# Fitting a nanobody to thioredoxin domain-containing protein 17

How does a binder grip a surface where acidic side chains lie beside greasy ones? This site on thioredoxin domain-containing protein 17 spreads both kinds across strands, a helix and a loop. Burying nonpolar surface releases water, but burying a charge is costly unless it finds a partner.

Target sequence: MSAKQLACEGTEELFALIGENSHASRIFVLFTGQEDPATGKSWCPDCVRADPVIEKCITKMNQDDVFIYCVVGDRPTWKDPLSPFRTDPKLLLKAIPTLVKWNTHERLVEDQCANEELVSMLFEDN

Starting nanobody: QWQLVESGGGLVQAGGSLRLSCTASGFTISDYRVGWYRQTAGNEREWVAFIRLAGSTLYADSVKGRFTISRDNAKNTVYLQMNSLKPEDTAVYYCAAKRFLSHTFSWGQGTPVTVSS

Backbone model:
């Protein structure tokens, strides 16, 4: 049985999910661009490249871990410098995709999220 | 064995309403992103409506204000409420679901809708 996998859109939903899952041993959050419903793929090419790598590596998480797929919005929303994802002191994102181990300094950004070795190490390390 | 089963299609006069259902078996529908699509003969499937895992909704311009997608987790079902129907809404309607990291949808069998003038 793999780790619990959740999804949200926007910072309010993200913080609600984190709070609801505070019992988890570890929480990982992937910040990613919104998918086009017609294609099922993000407007963000780096996010599209990262998805299959992360999907492959997620099986290395514990069943007591939680993974959250967090949509930051469409391209205009993300590029707005006033995006809550860019301005909230708990987030301060500069790029997507970004994969964080919540409440730690550990994060992978952009091409690092498509690096199987780096993603595997992030999920395997305590 | 997991599958999606659409129901609720049929014949309706223009201006009328129908409610389509998409019931999941073998998996929990609230763990998936779910959309409604429609197809006329000889054409590609057209996206209609989408409900995200956390409940936000998206609609194609051609149906905004007339169609509403919703989810009932207790019944493991996603609905498409179709109001103010027009002859151009005539199509086979499909629901489809995917996990958030997957790039491929899993499809139901479809339910035909005919809107007569």
């Amino acid at each position: 049985m793999s780790a619990k996998q959740l999804a949200c859109e926007g910072t309010e939903e993200l913080f609600a999910l984190i709070g609801e899952n505070s019992h988890a041993s570890r929480i990982f959050v992937l910040f990613t661009g919104q998918e086009d419903p017609a294609t099922g793929k993000s407007w963000c090419p780096d996010c599209v490249r990262a998805d299959p790598v992360i999907e492959k590596c997620i099986t290395k998480m514990n069943q007591d871990d939680v993974f959250i797929y967090c949509v930051v919005g469409d391209r205009p929303t993300w590029k707005d410098p006033l995006s809550p994802f860019r301005t909230d002191p708990k987030l301060l994102l500069k790029a997507i995709p970004t994969l964080v181990k919540w409440n730690t300094h550990e994060r992978l950004v952009e091409d690092q999220c498509a690096n199987e070795e780096l993603v595997s190490m992030l999920f395997e390390d305590n | 064995q997991w599958q999606l089963v659409e129901s609720g299609g049929g014949l309706v006069q223009a201006g009328g309403s129908l409610r389509l259902s998409c019931t999941a078996s073998g998996f929990t529908i609230s763990d998936y992103r779910v959309g409604w699509y429609r197809q006329t003969a000889g054409n590609e499937r057209e996206w209609v409506a989408f409900i995200r895992l956390a409940g936000s909704t998206l609609y194609a311009d051609s149906v905004k204000g007339r169609f509403t997608i919703s989810r009932d987790n207790a019944k493991n079902t996603v609905y498409l409420q179709m109001n103010s129907l027009k002859p151009e809404d005539t199509a086979v309607y499909y629901c489809a679901a995917k996990r958030f990291l997957s790039h491929t949808f899993s499809w139901g069998q479809g339910t035909p809708v005919t809107v007569s003038s």

All structures and binding effects here are computed predictions, and none has been measured. Numbering runs sequentially along each chain and follows no antibody scheme. Each step mutates the binder's parent sequence, the best design so far, and mutations carry forward only where stated.

## Step 1: R99K+L101N

In the binder's CDR3, Arg99 hydrogen-bonds to target Gln5, while Leu101 nestles among target Asp51, Ile54, Glu55, Phe67 and Tyr69. Would R99K+L101N strengthen the binder's grip?

Prediction: No, it greatly weakens the grip. No reliable bound structure emerges. Polar asparagine probably suits the greasy patch between helix and strand poorly, though the lysine may share the blame.

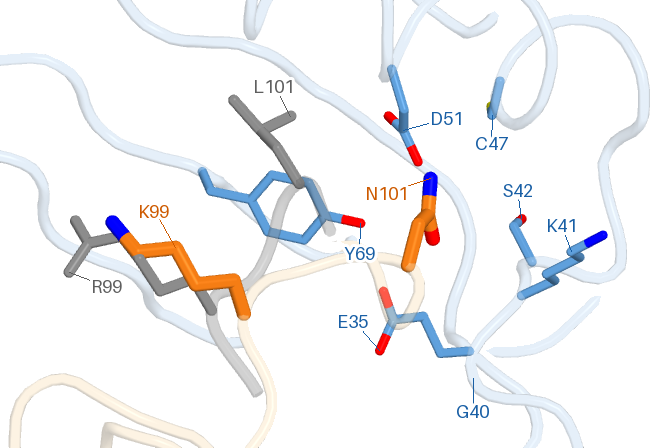
L101N and R99K overlaid on the parent's pose near target Glu35, Asp51 and Tyr69, with old side chains gray, new ones orange and target residues blue. Throughout, dashed lines are the polar contacts of just the one model drawn; the text follows the consensus of the predictions, so the two can differ.

## Step 2: R52K+R99Y

Arg52 in CDR2 forms a salt bridge with target Glu9 and hydrogen-bonds to target Gln34, while binder Arg99 bonds to target Gln5. Is R52K+R99Y a gain, a loss or neutral for binding?

Prediction: Loss. The binder's placement is uncertain. Lysine keeps the charge but lacks arginine's forked head, which may be needed to reach two partners. The tyrosine's effect cannot be separated out.

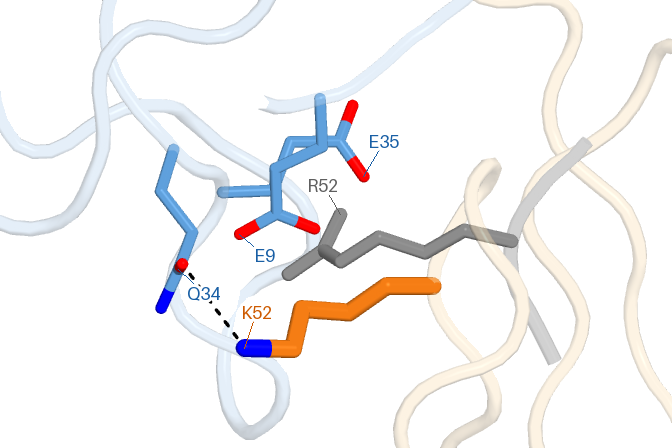
R52K beside target Glu9, Gln34 and Glu35.

## Step 3: F100L+L101R

Phe100 in CDR3 rests against target Gln5, Phe67 and Tyr69, and its neighbour Leu101 shares the last two. True or false: with F100L+L101R, the binder no longer binds as well as the parent sequence?

Prediction: True, it binds far less well. There are no dependable contacts to inspect, but arginine would plausibly push a charge into a partly nonpolar hollow.

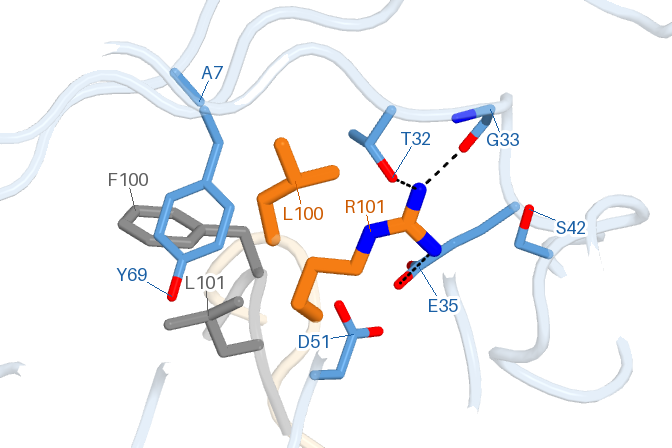
L101R and F100L near target Ala7, Glu35, Asp51 and Tyr69.

## Step 4: L53A+S102G

Leu53 in CDR2 covers target Leu6 and Ala7, while Ser102 in CDR3 only grazes target Gly40 and Glu55. In which direction does L53A+S102G shift affinity?

Prediction: Downward; affinity likely drops. The complex is poorly defined. Alanine may cover too little of the target strand, glycine may loosen CDR3, or both.

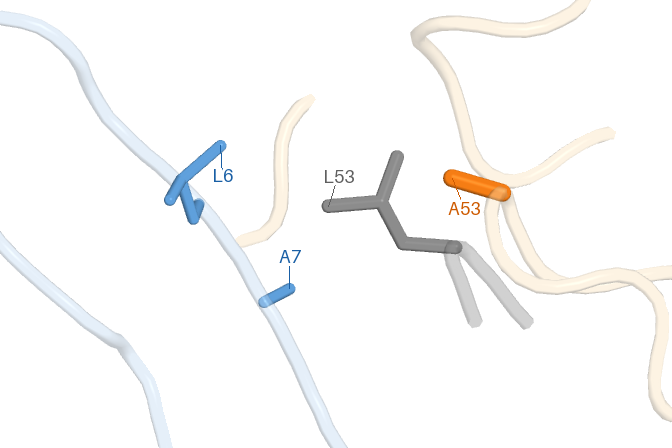
L53A beside target Leu6 and Ala7.

## Step 5: H103D

His103 in CDR3 lies against target Lys41, Val48 and Asp51, hydrogen-bonding to the last. Does the H103D variant still hold onto the target as well as before?

Prediction: No, it holds on less well. Its position is unresolved, but swapping a hydrogen-bond partner for a negative charge probably repels target Asp51.

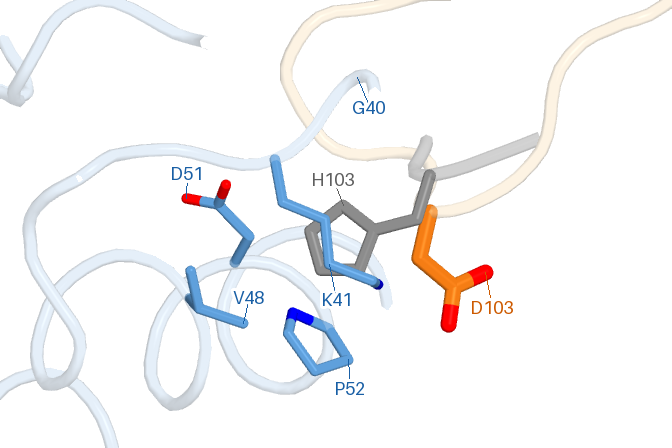
H103D near target Lys41, Val48 and Asp51.

## Step 6: R52G+R99Y

Binder Arg52 engages target Glu9 and Gln34, and binder Arg99 reaches target Gln5. Is complex formation favoured or disfavoured by R52G+R99Y?

Prediction: Disfavoured. No clear docking arrangement appears. Glycine cannot replace the salt bridge, but R99Y is present both here and in step 2, so it could contribute to both losses.

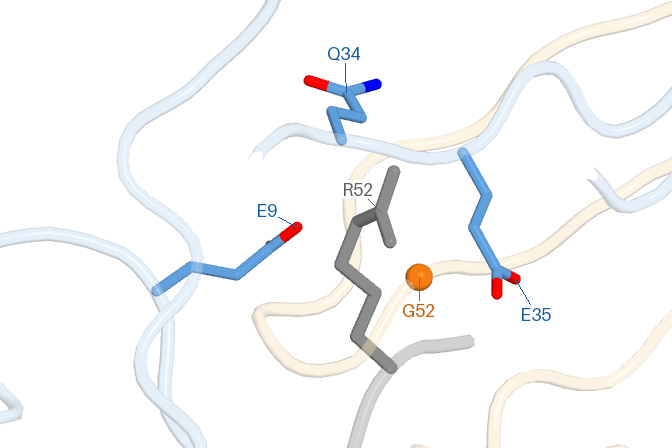
R52G beside target Glu9, Gln34 and Glu35.

## Step 7: F100L

The ring of binder Phe100 touches Gln5, Phe67 and Tyr69 on the target's strands. Would F100L alone strengthen the grip?

Prediction: Yes, it strengthens binding. Leu100 settles against target Ala7 and Tyr69, perhaps fitting better than a rigid ring. Binder Arg99 trades target Gln5 for a salt bridge with Glu55, and binder Arg52 loses its hydrogen bond to target Gln34. This result points to L101R as the trouble in step 3. F100L joins the parent sequence.

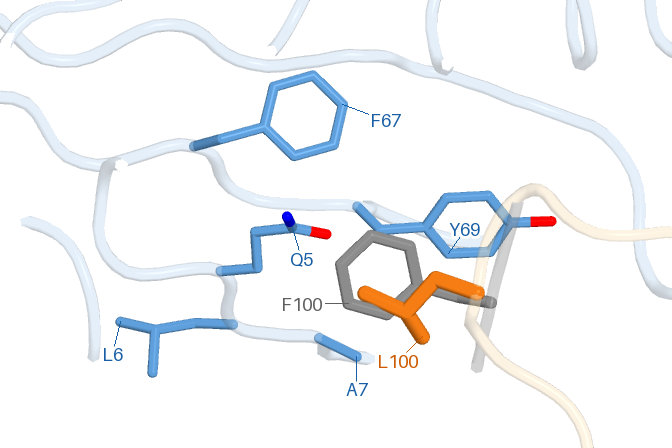
F100L among target Gln5, Ala7, Phe67 and Tyr69.

## Step 8: L58E

Leu58 in CDR2 just brushes Pro37 in the target loop. Should we label L58E a gain, a loss or neutral?

Prediction: Neutral. Glu58 makes fuller contact with that proline, to no evident benefit, which suggests a tolerant position at the rim. The parent sequence keeps leucine.

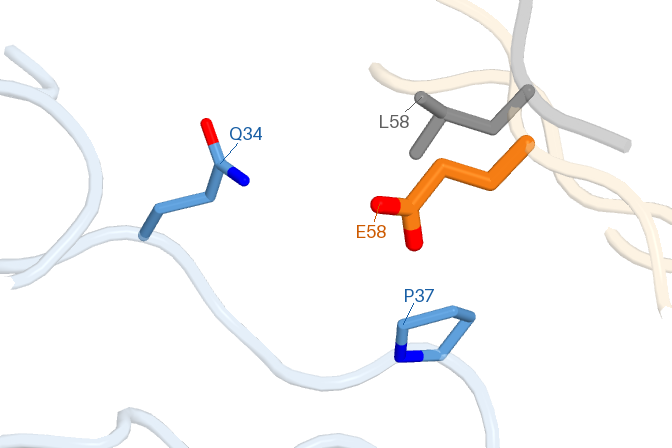
L58E near target Gln34 and Pro37.

## Step 9: L58N+L100R

Binder Leu58 skims target Pro37, and binder Leu100 sits on target Ala7 and Tyr69. True or false: L58N+L100R binds less well than the parent sequence?

Prediction: True, and by a wide margin. The binder cannot be placed reliably. Since position 58 tolerates glutamate, the likelier culprit is arginine's charge on a nonpolar patch, though neither mutation is tested alone.

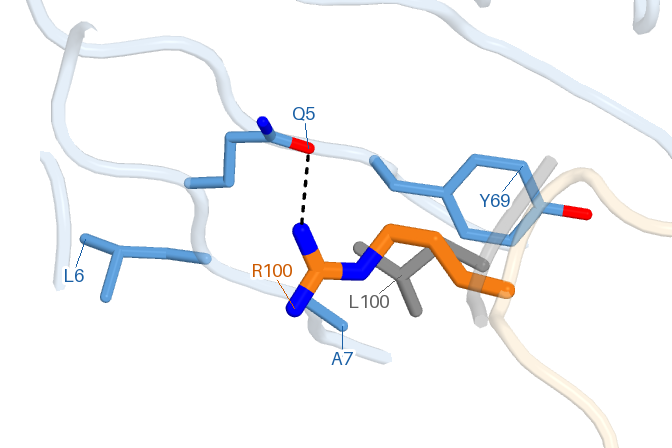
L100R near target Gln5, Leu6, Ala7 and Tyr69.

## Step 10: R33S

Arg33 in CDR1 forms a salt bridge with target Glu35 and presses against target Tyr69. Which way does R33S move affinity?

Prediction: Upward; affinity likely rises sharply. Ser33 hardly reaches Glu35, and binder Arg99 loses its salt bridge. However, binder Ala54 now meets target Ala7 and Cys8, and binder Arg52 shifts its packing from target Glu9 to Gln34. Removing the bulky arginine may let CDR2 seat more closely, so a salt bridge need not be worth the space it takes. R33S is carried forward.

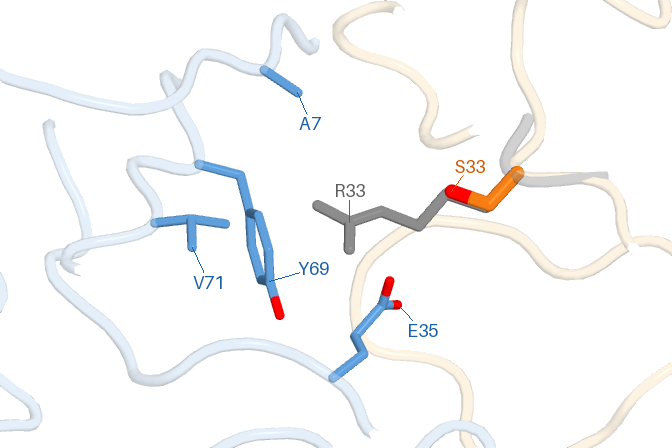
R33S near target Ala7, Glu35, Tyr69 and Val71.

## Step 11: L53V+S56T

In CDR2, Leu53 touches target Ala7 and Ser56 hydrogen-bonds to target Glu9. Does the L53V+S56T variant hold on as well as before?

Prediction: Yes, and even better. Both contacts persist, while target Glu35 gains a hydrogen bond from binder Ser33 and packing from binder Arg52. Valine and threonine both branch near the backbone and may steady the loop, although the credit cannot be divided. Both enter the parent sequence.

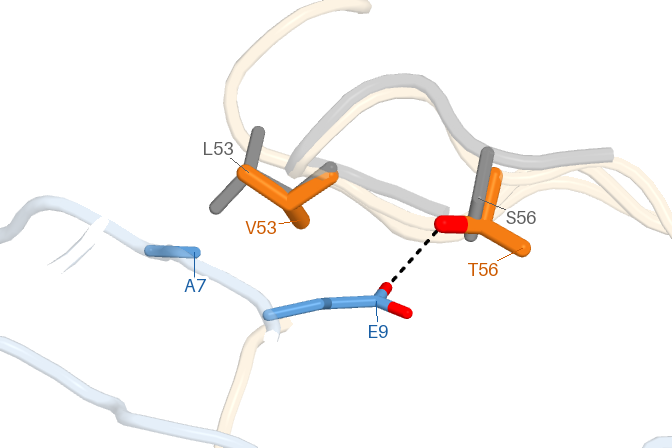
S56T and L53V beside target Ala7 and Glu9.

## Step 12: T56K+L100M

Binder Thr56 hydrogen-bonds to target Glu9, and binder Leu100 contacts target Ala7 and Tyr69. Does T56K+L100M favour or disfavour complex formation?

Prediction: Neither; formation is essentially unaffected. Lys56 leans on Glu9 without the hydrogen bond, and binder Ala54 loses touch with that glutamate. Met100 leaves Ala7 but stays against Tyr69, adding a backbone hydrogen bond to it. These exchanges may cancel. The parent sequence stands.

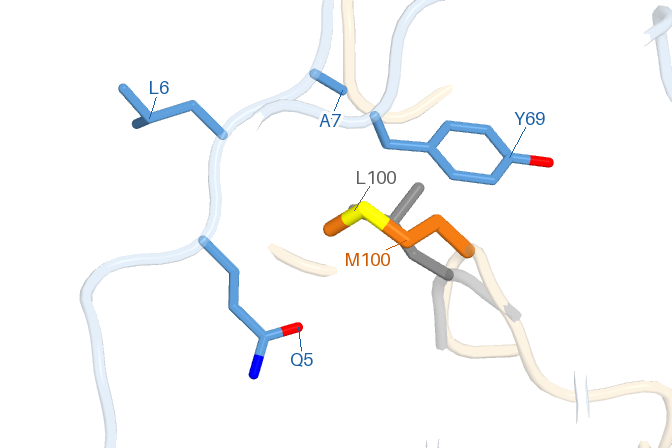
L100M near target Gln5, Leu6, Ala7 and Tyr69.

## Step 13: H103E

Binder His103 still touches target Lys41 and Val48 and hydrogen-bonds to target Asp51. Would H103E tighten the grip?

Prediction: No, it weakens it. Glu103 gives up those partners for target Pro52, and the variant falls behind even though binder Arg52 gains a salt bridge and a hydrogen bond with target Glu35. Both acids fare poorly here, which is consistent with repulsion from Asp51.

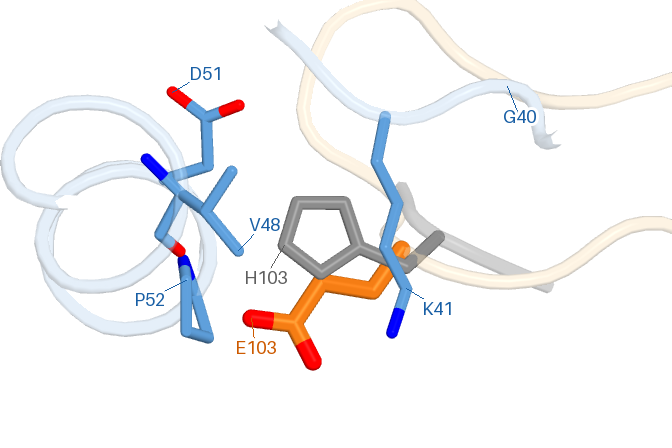
H103E among target Lys41, Val48, Asp51 and Pro52.

## Step 14: R52Y+L101W

Binder Arg52 pairs with target Glu9 and lies along Gln34 and Glu35, while binder Leu101 occupies the hollow beside target Ile54. Is R52Y+L101W a gain, a loss or neutral?

Prediction: A large loss. Tyr52 stays against the target loop and hydrogen-bonds to the Glu35 backbone, but the salt bridge is gone. Trp101 loses Ile54, perhaps because it is too large to sit deeply. Either change could be responsible.

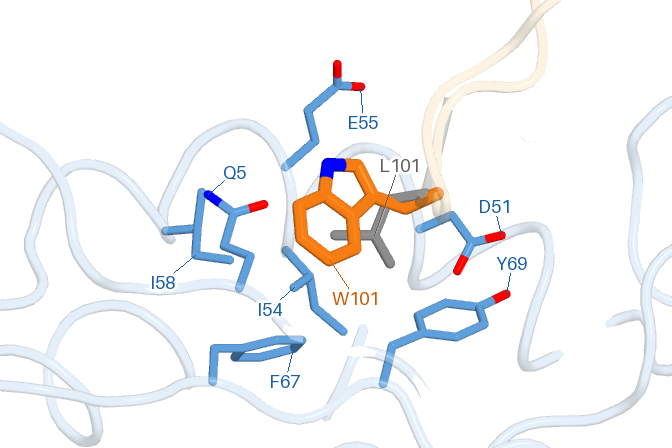
L101W among target Asp51, Ile54, Glu55, Phe67 and Tyr69.

## Step 15: K98E+R99Y

Lys98 in CDR3 forms a salt bridge with target Glu35 and rests on target Gly40, while binder Arg99 now scarcely meets target Gln5. True or false: K98E+R99Y no longer binds as well as the parent sequence?

Prediction: True, it binds much less well. No trustworthy complex results. Reversing the charge opposite Glu35 is the natural suspect, although R99Y again clouds the comparison.

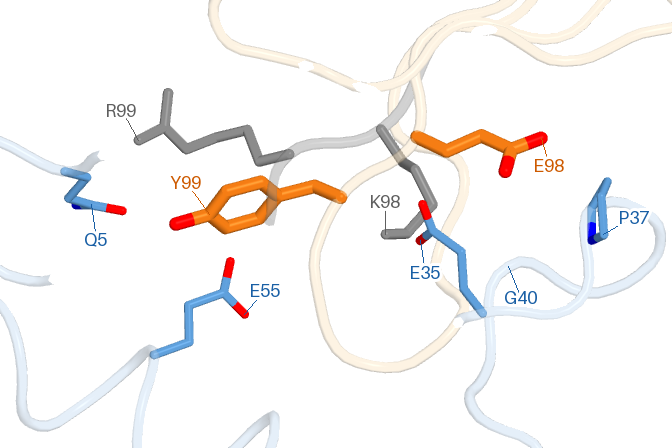
K98E and R99Y overlaid on the parent's pose near target Gln5, Glu35, Gly40 and Glu55.

## Step 16: K98M

Binder Lys98 offers both a charge to target Glu35 and packing to target Gly40. Methionine is similar in size but uncharged. In which direction does K98M shift affinity?

Prediction: Downward; affinity likely drops steeply. Met98 touches both residues but cannot form the salt bridge. Binder Ser33 also loses its hydrogen bond to Glu35, and binder Ala54 parts from target Ala7 and Cys8. The lysine's charge seems to anchor the wider interface.

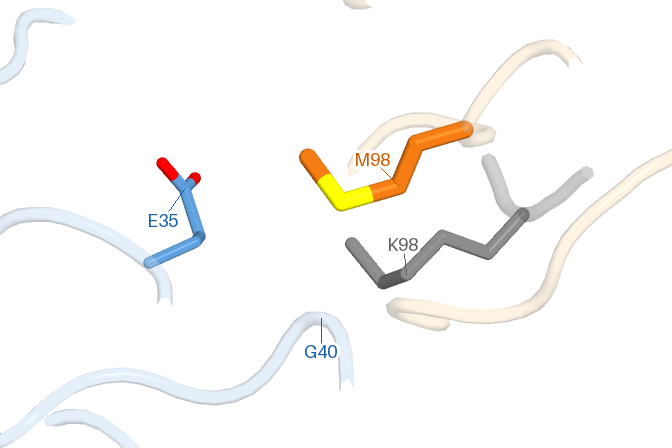
K98M beside target Glu35 and Gly40.

## Step 17: F50R+S102F

Phe50 in CDR2 lies against target Glu35 and Pro37, while binder Ser102 makes only glancing contact with target Gly40 and Glu55. Does F50R+S102F hold onto the target as well as before?

Prediction: No, it holds on far less well. Without a settled structure, contacts cannot tell us why. Arginine may spoil the aromatic seat for the proline, or phenylalanine may crowd CDR3.

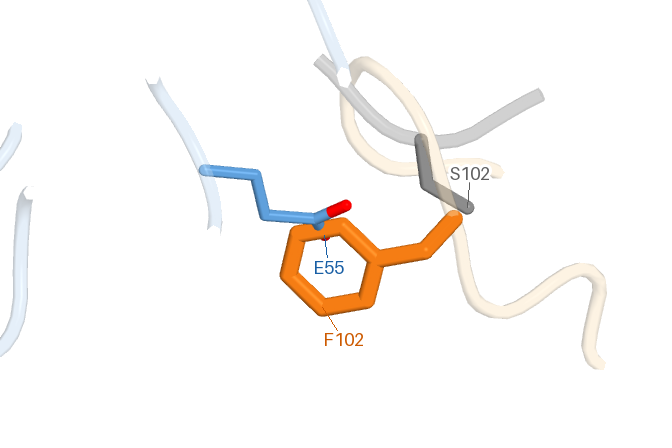
S102F overlaid on the parent's pose near target Glu55.

## Step 18: L101Y

Binder Leu101 is surrounded by target Asp51, Ile54, Glu55, Phe67 and Tyr69. Is complex formation favoured or disfavoured by L101Y?

Prediction: Disfavoured. Tyr101 keeps all those neighbours and adds target Ile58, so the contacts alone do not explain the loss. Its rigid ring or polar hydroxyl may fit less comfortably than leucine does.

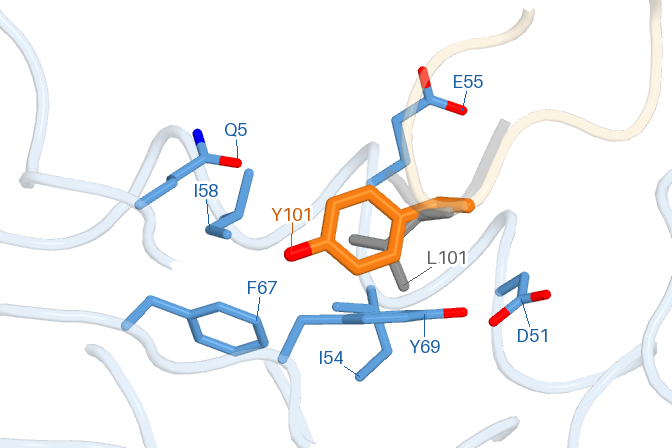
L101Y among target Asp51, Ile54, Glu55, Ile58, Phe67 and Tyr69.

## What does this target want from a binder?

The best design is the step 11 variant, R33S+L53V+S56T+F100L, which is predicted to bind far better than the starting nanobody.

Final sequence: QWQLVESGGGLVQAGGSLRLSCTASGFTISDYSVGWYRQTAGNEREWVAFIRVAGTTLYADSVKGRFTISRDNAKNTVYLQMNSLKPEDTAVYYCAAKRLLSHTFSWGQGTPVTVSS

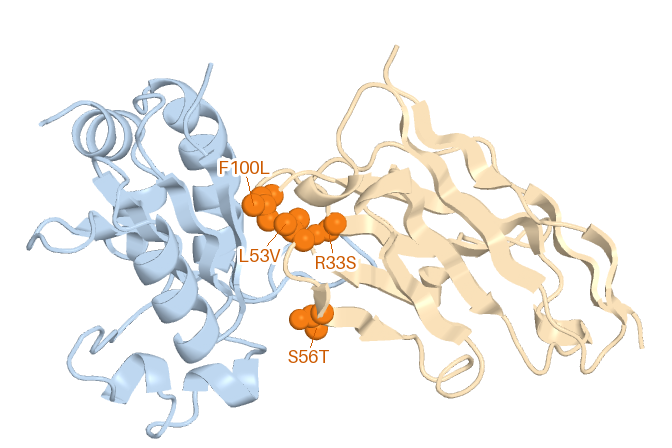
The whole final complex, with the target pale blue, the binder pale orange and the side chains that differ from the start as orange spheres.

Against the target's nonpolar patches, the predictions favour medium-sized aliphatic side chains. Binder Leu100 covers target Ala7 and Tyr69, and binder Leu101 sits beside target Ile54 and Phe67. Aromatic rings do less well at both positions, and every variant with arginine at either fares badly. In the modelled complex, aromatics gather instead around target Pro37, where binder Trp47 and Phe50 provide packing and Tyr37 hydrogen-bonds to the backbone.

Against the acids, the predictions favour well-placed partners. The clearest is the positive charge of binder Lys98 opposite target Glu35, with a small serine preferred over arginine at binder position 33. Binder His103 suits target Asp51. Binder Arg52 and Thr56 serve target Glu9, with binder Val53 nearby on target Ala7, though the evidence for these three comes only from paired mutations.

The predictions argue against an acid at binder position 103, loss of the charge at 98, and large side chains at 33, 100 or 101, even when they offer an extra contact.